# Editing a minibinder against a pyridoxamine 5'-phosphate oxidase domain protein

The starting design is a 64-residue minibinder that lays two helices and a short tail against its target, a pyridoxamine 5'-phosphate oxidase N-terminal domain-containing protein from Actinomycetes. All structures and binding effects here are computational predictions, with no experimental measurements behind them.

Target sequence: MPSWQPDWSAVPAPLADFWTEYHLCTLSTLDRDGAPHAVPVGATLDVEQQCAWVITRRGSQKVRNLLRDPRLSITQVDRGRWASIVGTGEVLEDDESVARACAMYAARYRPPTPNPERVAVRVAVARIRGSAQVLASE

Starting design: DDEEEEEERQFAQAYQRLQAAYAEFAYEFASSGSSDEDFEEFEELFEKIRKAMIDFFFDNLADV

Structure prediction before any mutation:
């Protein structure tokens, strides 16, 4: 299965484009009993900060899962094109991290409405798997 | 909390069904001898529906 091991100086253009395009993502986290928990999210790939982001509400199930076990995946599919970020998520509450994640979300989707419960999940990307067309370098 | 994310999960199922329906319609166009122009029109309609569903999620269900 094709995959991209992070080399942030050499992100394939189709991969970067796919994560810029308007797509709904699925975030997978682990419930207490180890079962997968999957919910739709907006997600962004931050080449500058070398991570991915999800903004969400503190206290949500996805956040509670990540605080217990940080392993996650973030997948998006558009017909025959797909990509899956595999990594670990850190839940961040500081204003700088939340503001960065919100700016990335706004650029891809829309400005988020005010939410005093907002946290940012910063994803350390271990690899990105995907269809060959999305991972093509040239 | 689980109950709040239940609507999100149900929406994800509907969105996945849209993606599956694309494959069925694309097969019918290929099998029917439809023109490239007819297939492009289908692609445009699919894109409109897809984006409308994503808009609905972010307008109504996203917990951001």
């Amino acid at each position: 299965m094709p995959s991209w091991q992070p080399d942030w100086s050499a992100v394939p253009a189709p991969l970067a484009d796919f994560w810029t395009e308007y797509h709904l993502c699925t975030l997978s986290t682990l419930d207490r009993d180890g079962a997968p928990h999957a919910v739709p999210v907006g997600a962004t790939l931050d080449v500058e900060q070398q991570c991915a982001w999800v903004i969400t509400r503190r206290g949500s199930q996805k956040v509670r899962n990540l605080l217990r076990d940080p392993r996650l995946s973030i997948t998006q599919v558009d017909r025959g094109r797909w990509a899956s970020i595999v990594g670990t998520g850190e839940v961040l509450e500081d204003d700088e991290s939340v503001a960065r994640a919100c700016a990335m979300y706004a650029a891809r989707y829309r400005p988020p409405t005010p939410n005093p419960e907002r946290v940012a999940v910063r994803v350390a990307v271990a690899r990105i798997r995907g269809s060959a067309q999305v991972l093509a370098s040239e | 909390d689980d109950e709040e994310e239940e609507e999100e999960r149900q929406f994800a199922q509907a969105y996945q069904r849209l993606q599956a329906a694309y494959a069925e319609f694309a097969y019918e166009f290929a099998s029917s001898g439809s023109s490239d122009e007819d297939f492009e029109e289908f692609e445009e309609l699919f894109e409109k529906i897809r984006k409308a569903m994503i808009d609905f999620f972010f307008d109504n269900l996203a917990d951001v």

The binder's F11 and Y15 on helix 1 join I54, F57 and F58 on helix 2 around target L24. Binder Y22 and F46 lie against target R79, which also forms salt bridges with binder E43 and E47. The binder's acidic N-terminal end meets target R57, K62 and R64, while its last residue, V64, rests against target I55 and Y105. Each step edits the running best, initially this design, and is judged against it.

Step 1. Does predicted binding rise after I54W in the binder's second helix? Result: No, it falls, and I54 stays. Isoleucine sits against target Y22, H23 and L24, and tryptophan reaches the same residues. Elsewhere, binder Q19 and R50 lose their hydrogen bonds to the backbone of target R79 and Y22, respectively. The bulky ring may fit only by disturbing the surrounding interface.

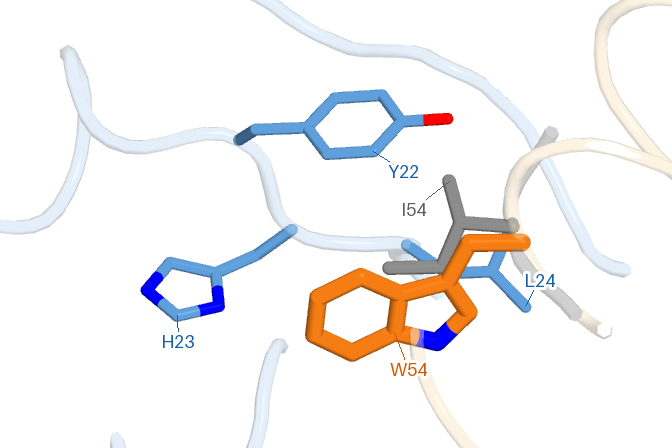
I54W beside target Y22, H23 and L24, with the old side chain gray, the new one orange and target residues blue. In every panel, a dashed line is a polar contact in that particular model; only those that persist from model to model count as bonds in the text.

Step 2. How does I54E affect the computed favourability of binding? Result: It goes down, so the starting design remains the running best. Glutamate still touches target Y22 and L24 but loses isoleucine's contact with H23. A carboxylate is costly to remove from water, and this one gains no salt bridge in return, which probably makes it a poor match for the patch.

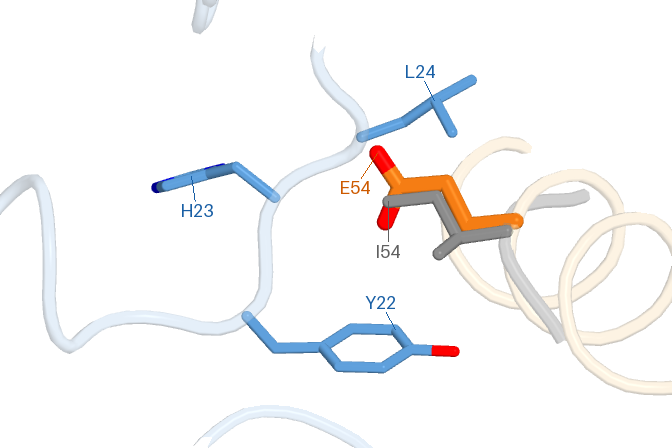
I54E with target Y22, H23 and L24.

Step 3. Would you keep the I54L variant or drop it? Result: Keep it; predicted binding improves, and it becomes the running best. Leucine preserves the contacts with target Y22, H23 and L24. Target Y22 also gains hydrogen bonds to the backbone of binder L54 and D55, and a contact with binder F58. In the tail, binder D63 gains a salt bridge to target K62 and loses a backbone hydrogen bond to R57. Leucine matches isoleucine in size but branches farther from the backbone, a shape that may let the helix settle better against target Y22.

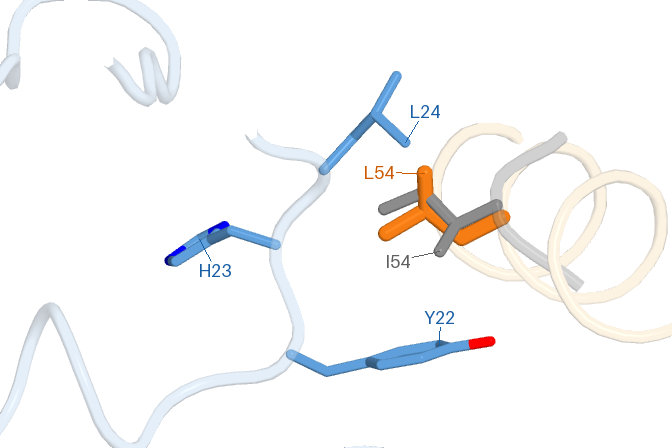
I54L with target Y22, H23 and L24.

Step 4. If V64L were adopted at the binder's C-terminus, would it be worth keeping? Result: No, modelled binding declines, and V64 stays. Leucine retains valine's contacts with target I55 and Y105 and its backbone hydrogen bonds to N115 and R118, and it also reaches P112. However, binder F58 loses touch with target L24 and R110. The longer side chain may gain its extra reach at the expense of the neighbouring helix's fit.

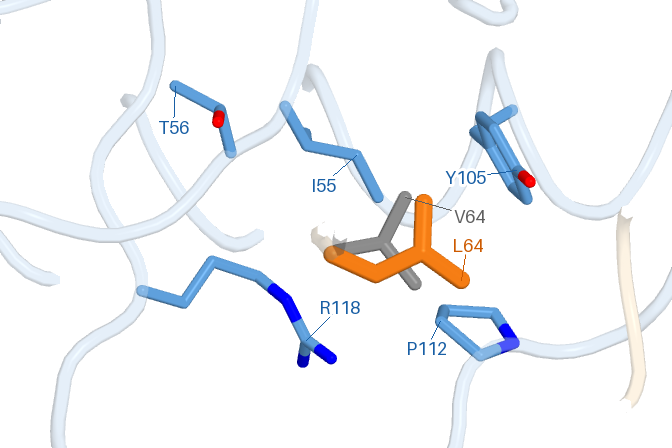
V64L with target I55, T56, Y105, P112 and R118.

Step 5. Is binding predicted to rise after D55I on helix 2? Result: No, it falls, and the edit is discarded. Aspartate hydrogen-bonds to target Y22 through both side chain and backbone, and forms a salt bridge with target R110. Isoleucine merely leans against that tyrosine. Nonpolar contact seems a poor substitute where the target offers a hydroxyl group and a positive charge.

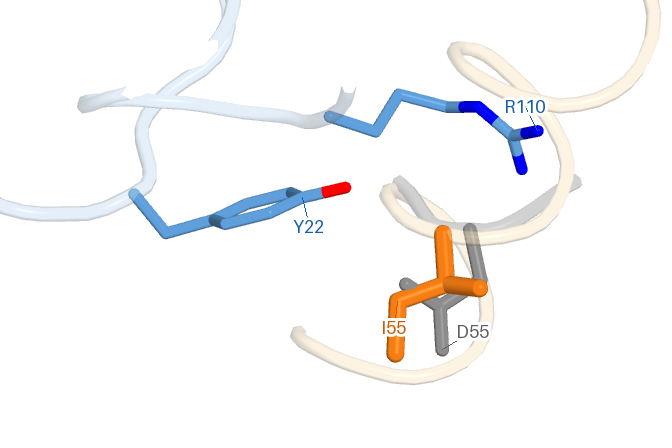
D55I with target Y22 and R110.

Step 6. What does Y15V on helix 1 do to the predicted favourability of binding? Result: It goes down, so Y15 is retained. The tyrosine lies against target L24, whereas the much shorter valine only grazes it. This position probably needs enough reach to help cover that hydrophobic side chain.

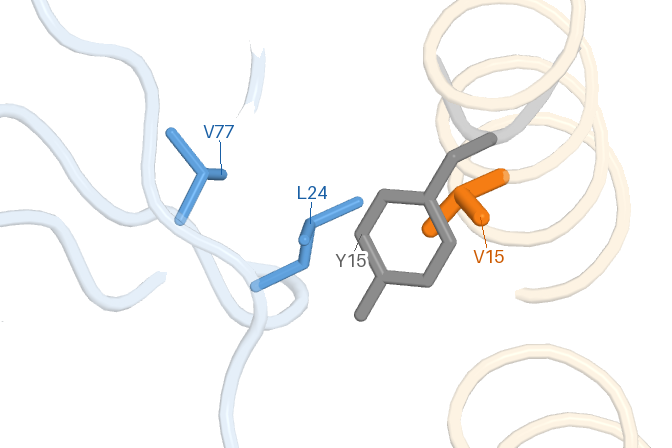
Y15V with target L24 and V77.

Step 7. Would you keep or drop F25L, farther along helix 1? Result: Either way; computed binding hardly shifts, and the running best keeps F25. Neither phenylalanine nor leucine makes a lasting contact with the target, which plausibly explains the tolerance. A new hydrogen bond from binder E4 to the backbone of target Q61 brings no evident benefit.

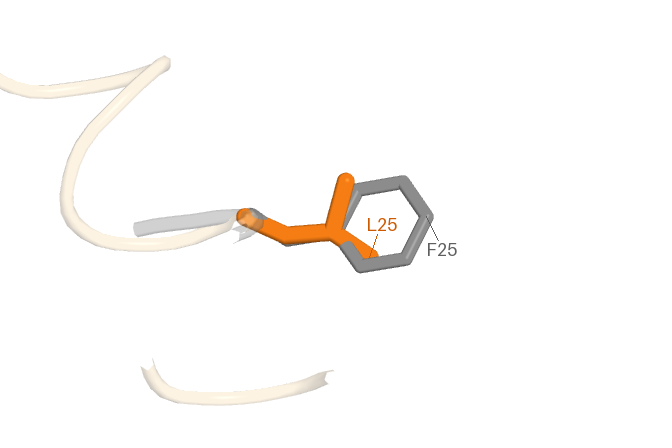
F25L, with no target residue near enough to be drawn.

Step 8. Would E5Y, near the start of helix 1, be worth adopting? Result: Not especially; predicted binding barely changes, and E5 stays. Glutamate hydrogen-bonds to target H37, touches V39 and forms a salt bridge with K62. Tyrosine lies against all of these and Q61, with hydrogen bonds to K62 and the Q61 backbone. The added contacts may offset the lost charge pair, or this position may simply contribute little.

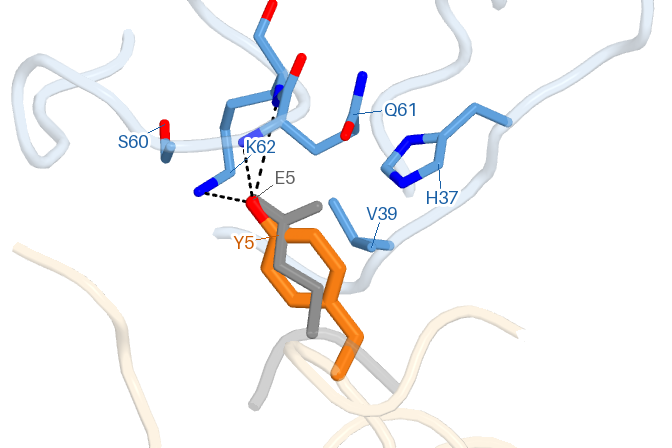
E5Y with target H37, V39, S60, Q61 and K62.

Step 9. Does modelled binding rise after F46Q on helix 2? Result: No, it falls sharply, and F46 stays. Phenylalanine rests against target R79, while glutamine finds no stable contact. Target R79 also loses its salt bridge with binder E43 and its backbone hydrogen bond with binder Q19, and binder F11 parts from target L24. An aromatic ring offers arginine a broad surface to lie on, so F46 may hold it in place for its other partners.

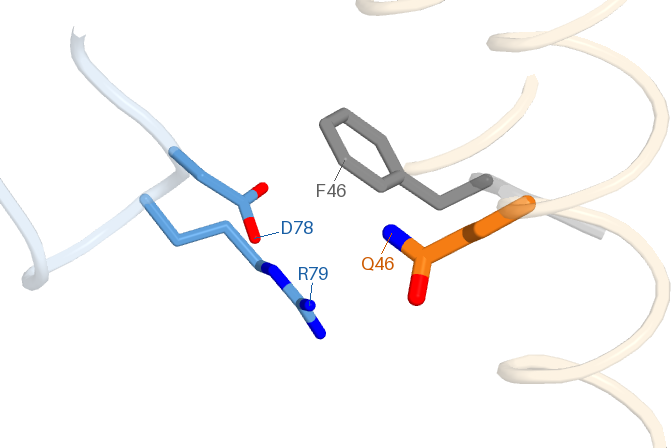
F46Q with target D78 and R79.

Step 10. How is the computed favourability of binding affected by D55E/D63S, in helix 2 and the tail? Result: It goes down, and neither edit is kept. E55 preserves the side-chain hydrogen bond to target Y22 and the salt bridge to R110, but loses the backbone hydrogen bond to Y22. S63 keeps its backbone bond to target T56 but gives up the salt bridges to R57 and K62. Binder F58 also loses contact with target L24. Removing an acid from a basic patch is a plausible cost, although the effects of the two edits cannot be separated.

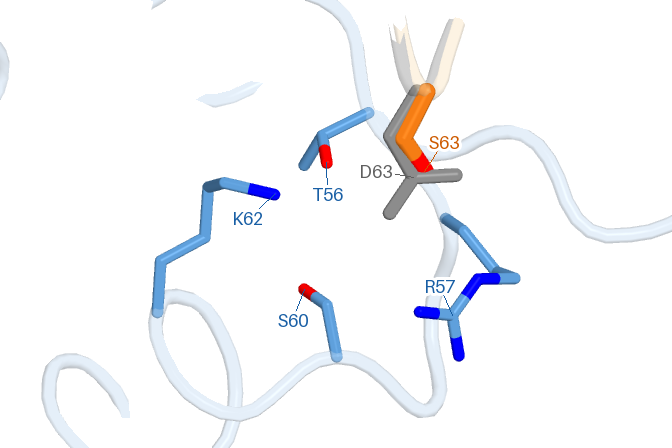
D63S with target T56, R57, S60 and K62.

Step 11. Would you keep the E5P variant or drop it? Result: Either way; predicted binding is about the same, and the running best stands. Proline gives up glutamate's contacts with target H37, V39 and K62. Neighbouring binder E4 takes over at H37 and V39, leaving its own salt bridge with target R57. Together with step 8, this suggests an adaptable end of the helix, where even proline costs little.

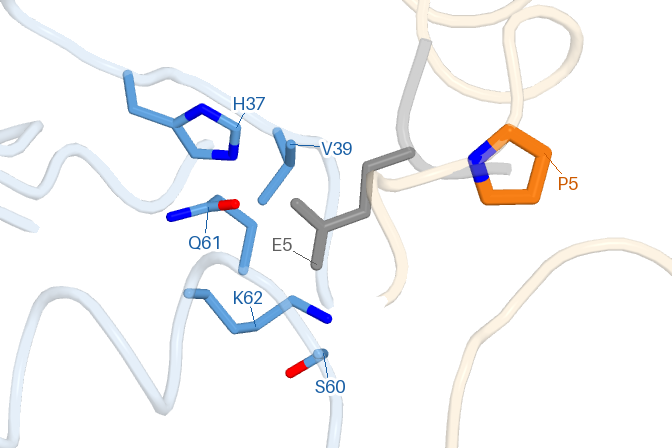
E5P with target H37, V39, S60, Q61 and K62.

Step 12. If L54P were adopted, would it be worth keeping? Result: No, predicted binding declines steeply, and L54 stays. Leucine nestles against target Y22, H23 and L24, but the proline variant cannot be placed reliably on the target, so its contacts are unknown. Proline lacks the backbone amide hydrogen that a helix relies on beyond its first turn. Here it probably distorts the segment carrying binder D55, F57 and F58.

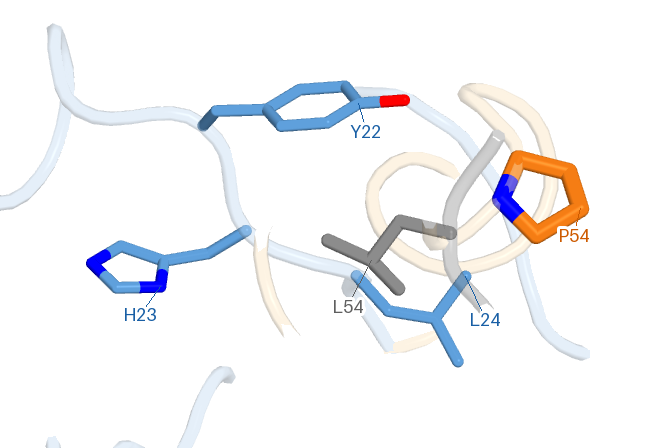
L54P laid onto the earlier design's pose, with target Y22, H23 and L24.

Step 13. Does computed binding rise after A12G/R50K, one edit in each helix? Result: Yes, it rises, and both edits join I54L in the running best. Arginine hydrogen-bonds to target H23 and the backbone of target Y22. Lysine keeps the H23 bond and forms a salt bridge with target D78, a pairing that R50 makes in the starting design but lacks just before this step. Glycine only skims target P40, where alanine makes firmer contact. Binder F57 gains contact with target V41, while binder D63 loses its bridge to K62. Lysine may suit D78 better, and glycine may allow a closer approach, but neither edit is tested alone.

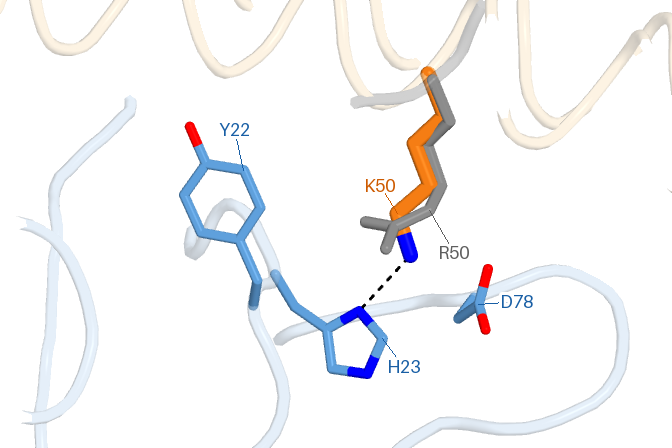
R50K with target Y22, H23 and D78.

Step 14. How does F58V, late in helix 2, affect the modelled favourability of binding? Result: It goes down, so F58 remains. Phenylalanine spans target Y22, L24, G42, Y105, Y109 and R110. Valine reaches only Y22, Y109 and R110, probably leaving part of this largely hydrophobic pocket empty. Binder K50 also ends up near the like charge of target R79, which may add to the cost.

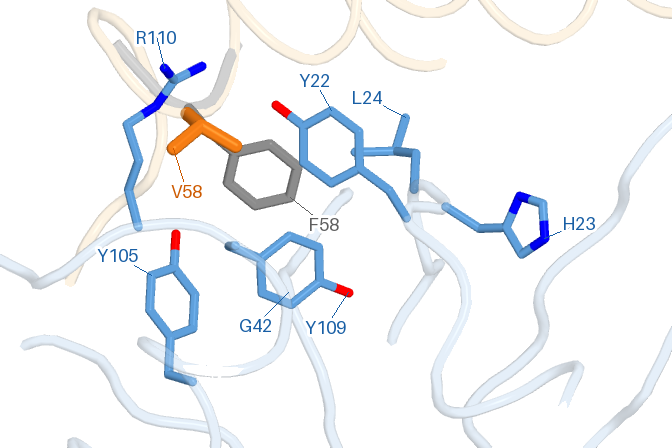
F58V with target Y22, L24, G42, Y105, Y109 and R110.

Step 15. Would you keep or drop Q19H/A62G, in helix 1 and the tail? Result: Drop it; predicted binding suffers. In the running best, glutamine touches target V77 and hydrogen-bonds to the backbone of V77 and R79. Histidine retains only the V77 hydrogen bond. Glycine replaces alanine's faint contact with target Y105 with a backbone hydrogen bond, while binder D63 stops resting against target R57. Either the lost link to R79 or a floppier tail could be responsible.

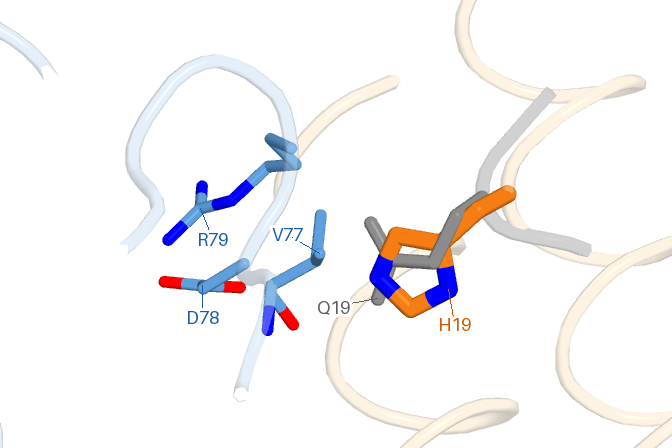
Q19H with target V77, D78 and R79.

Step 16. Would Q19H/V64L be worth adopting? Result: No, computed binding declines, and both edits are dropped. Histidine bonds to the backbone of target V77 and touches V77 and D78, but again lacks glutamine's bond to R79. Leucine again adds target P112 to valine's contacts. Because V64L alone is unfavourable in step 4, this outcome cannot establish that histidine is harmful in itself.

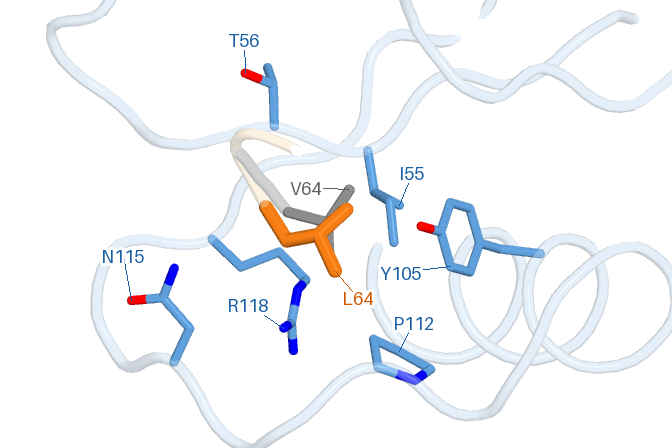
V64L with target I55, Y105, P112, N115 and R118.

Step 17. Is binding expected to rise after D55A? Result: No, it is predicted to fall, and D55 stays. Alanine keeps the backbone hydrogen bond to target Y22, but loses the side-chain bond to it and the salt bridge with R110. Binder F57 also slips away from target V41. As in step 5, removing the carboxylate is unfavourable, which points to its polar interactions as the likely reason.

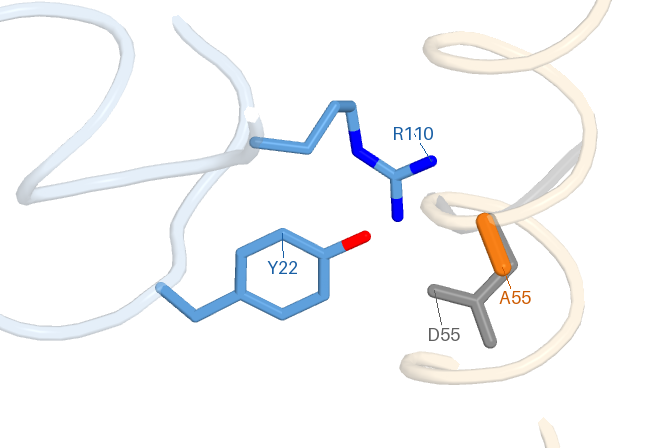
D55A with target Y22 and R110.

The best design overall is A12G/R50K/I54L, from step 13. It is predicted to bind better than the starting design, and its interface is modelled with confidence.

Final design: DDEEEEEERQFGQAYQRLQAAYAEFAYEFASSGSSDEDFEEFEELFEKIKKAMLDFFFDNLADV

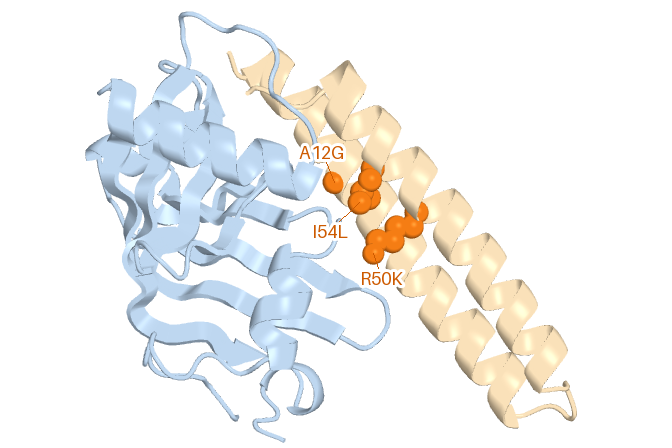
The final complex, with the target pale blue, the binder pale orange and the side chains that differ from the start shown as orange spheres.

For this target, the predictions favour aromatic side chains at the main packing sites: binder F46 against target R79, binder Y15 against target L24, and binder F58 in the pocket that includes target L24, Y105 and Y109. At binder position 54, facing target Y22, H23 and L24, leucine fares best of the residues tried. Around these, the predictions favour aspartate at binder position 55 for target Y22 and R110, and lysine at 50 near target D78 when combined with glycine at 12. Keeping binder Q19 and D63 has support only from paired edits, while positions 5 and 25 tolerate the replacements tried.

The predictions argue most strongly against glutamine at binder position 46 and proline at 54. They also disfavour tryptophan or glutamate at 54, nonpolar residues at 55, shrinking the rings at 15 or 58 to valine, and lengthening V64 to leucine.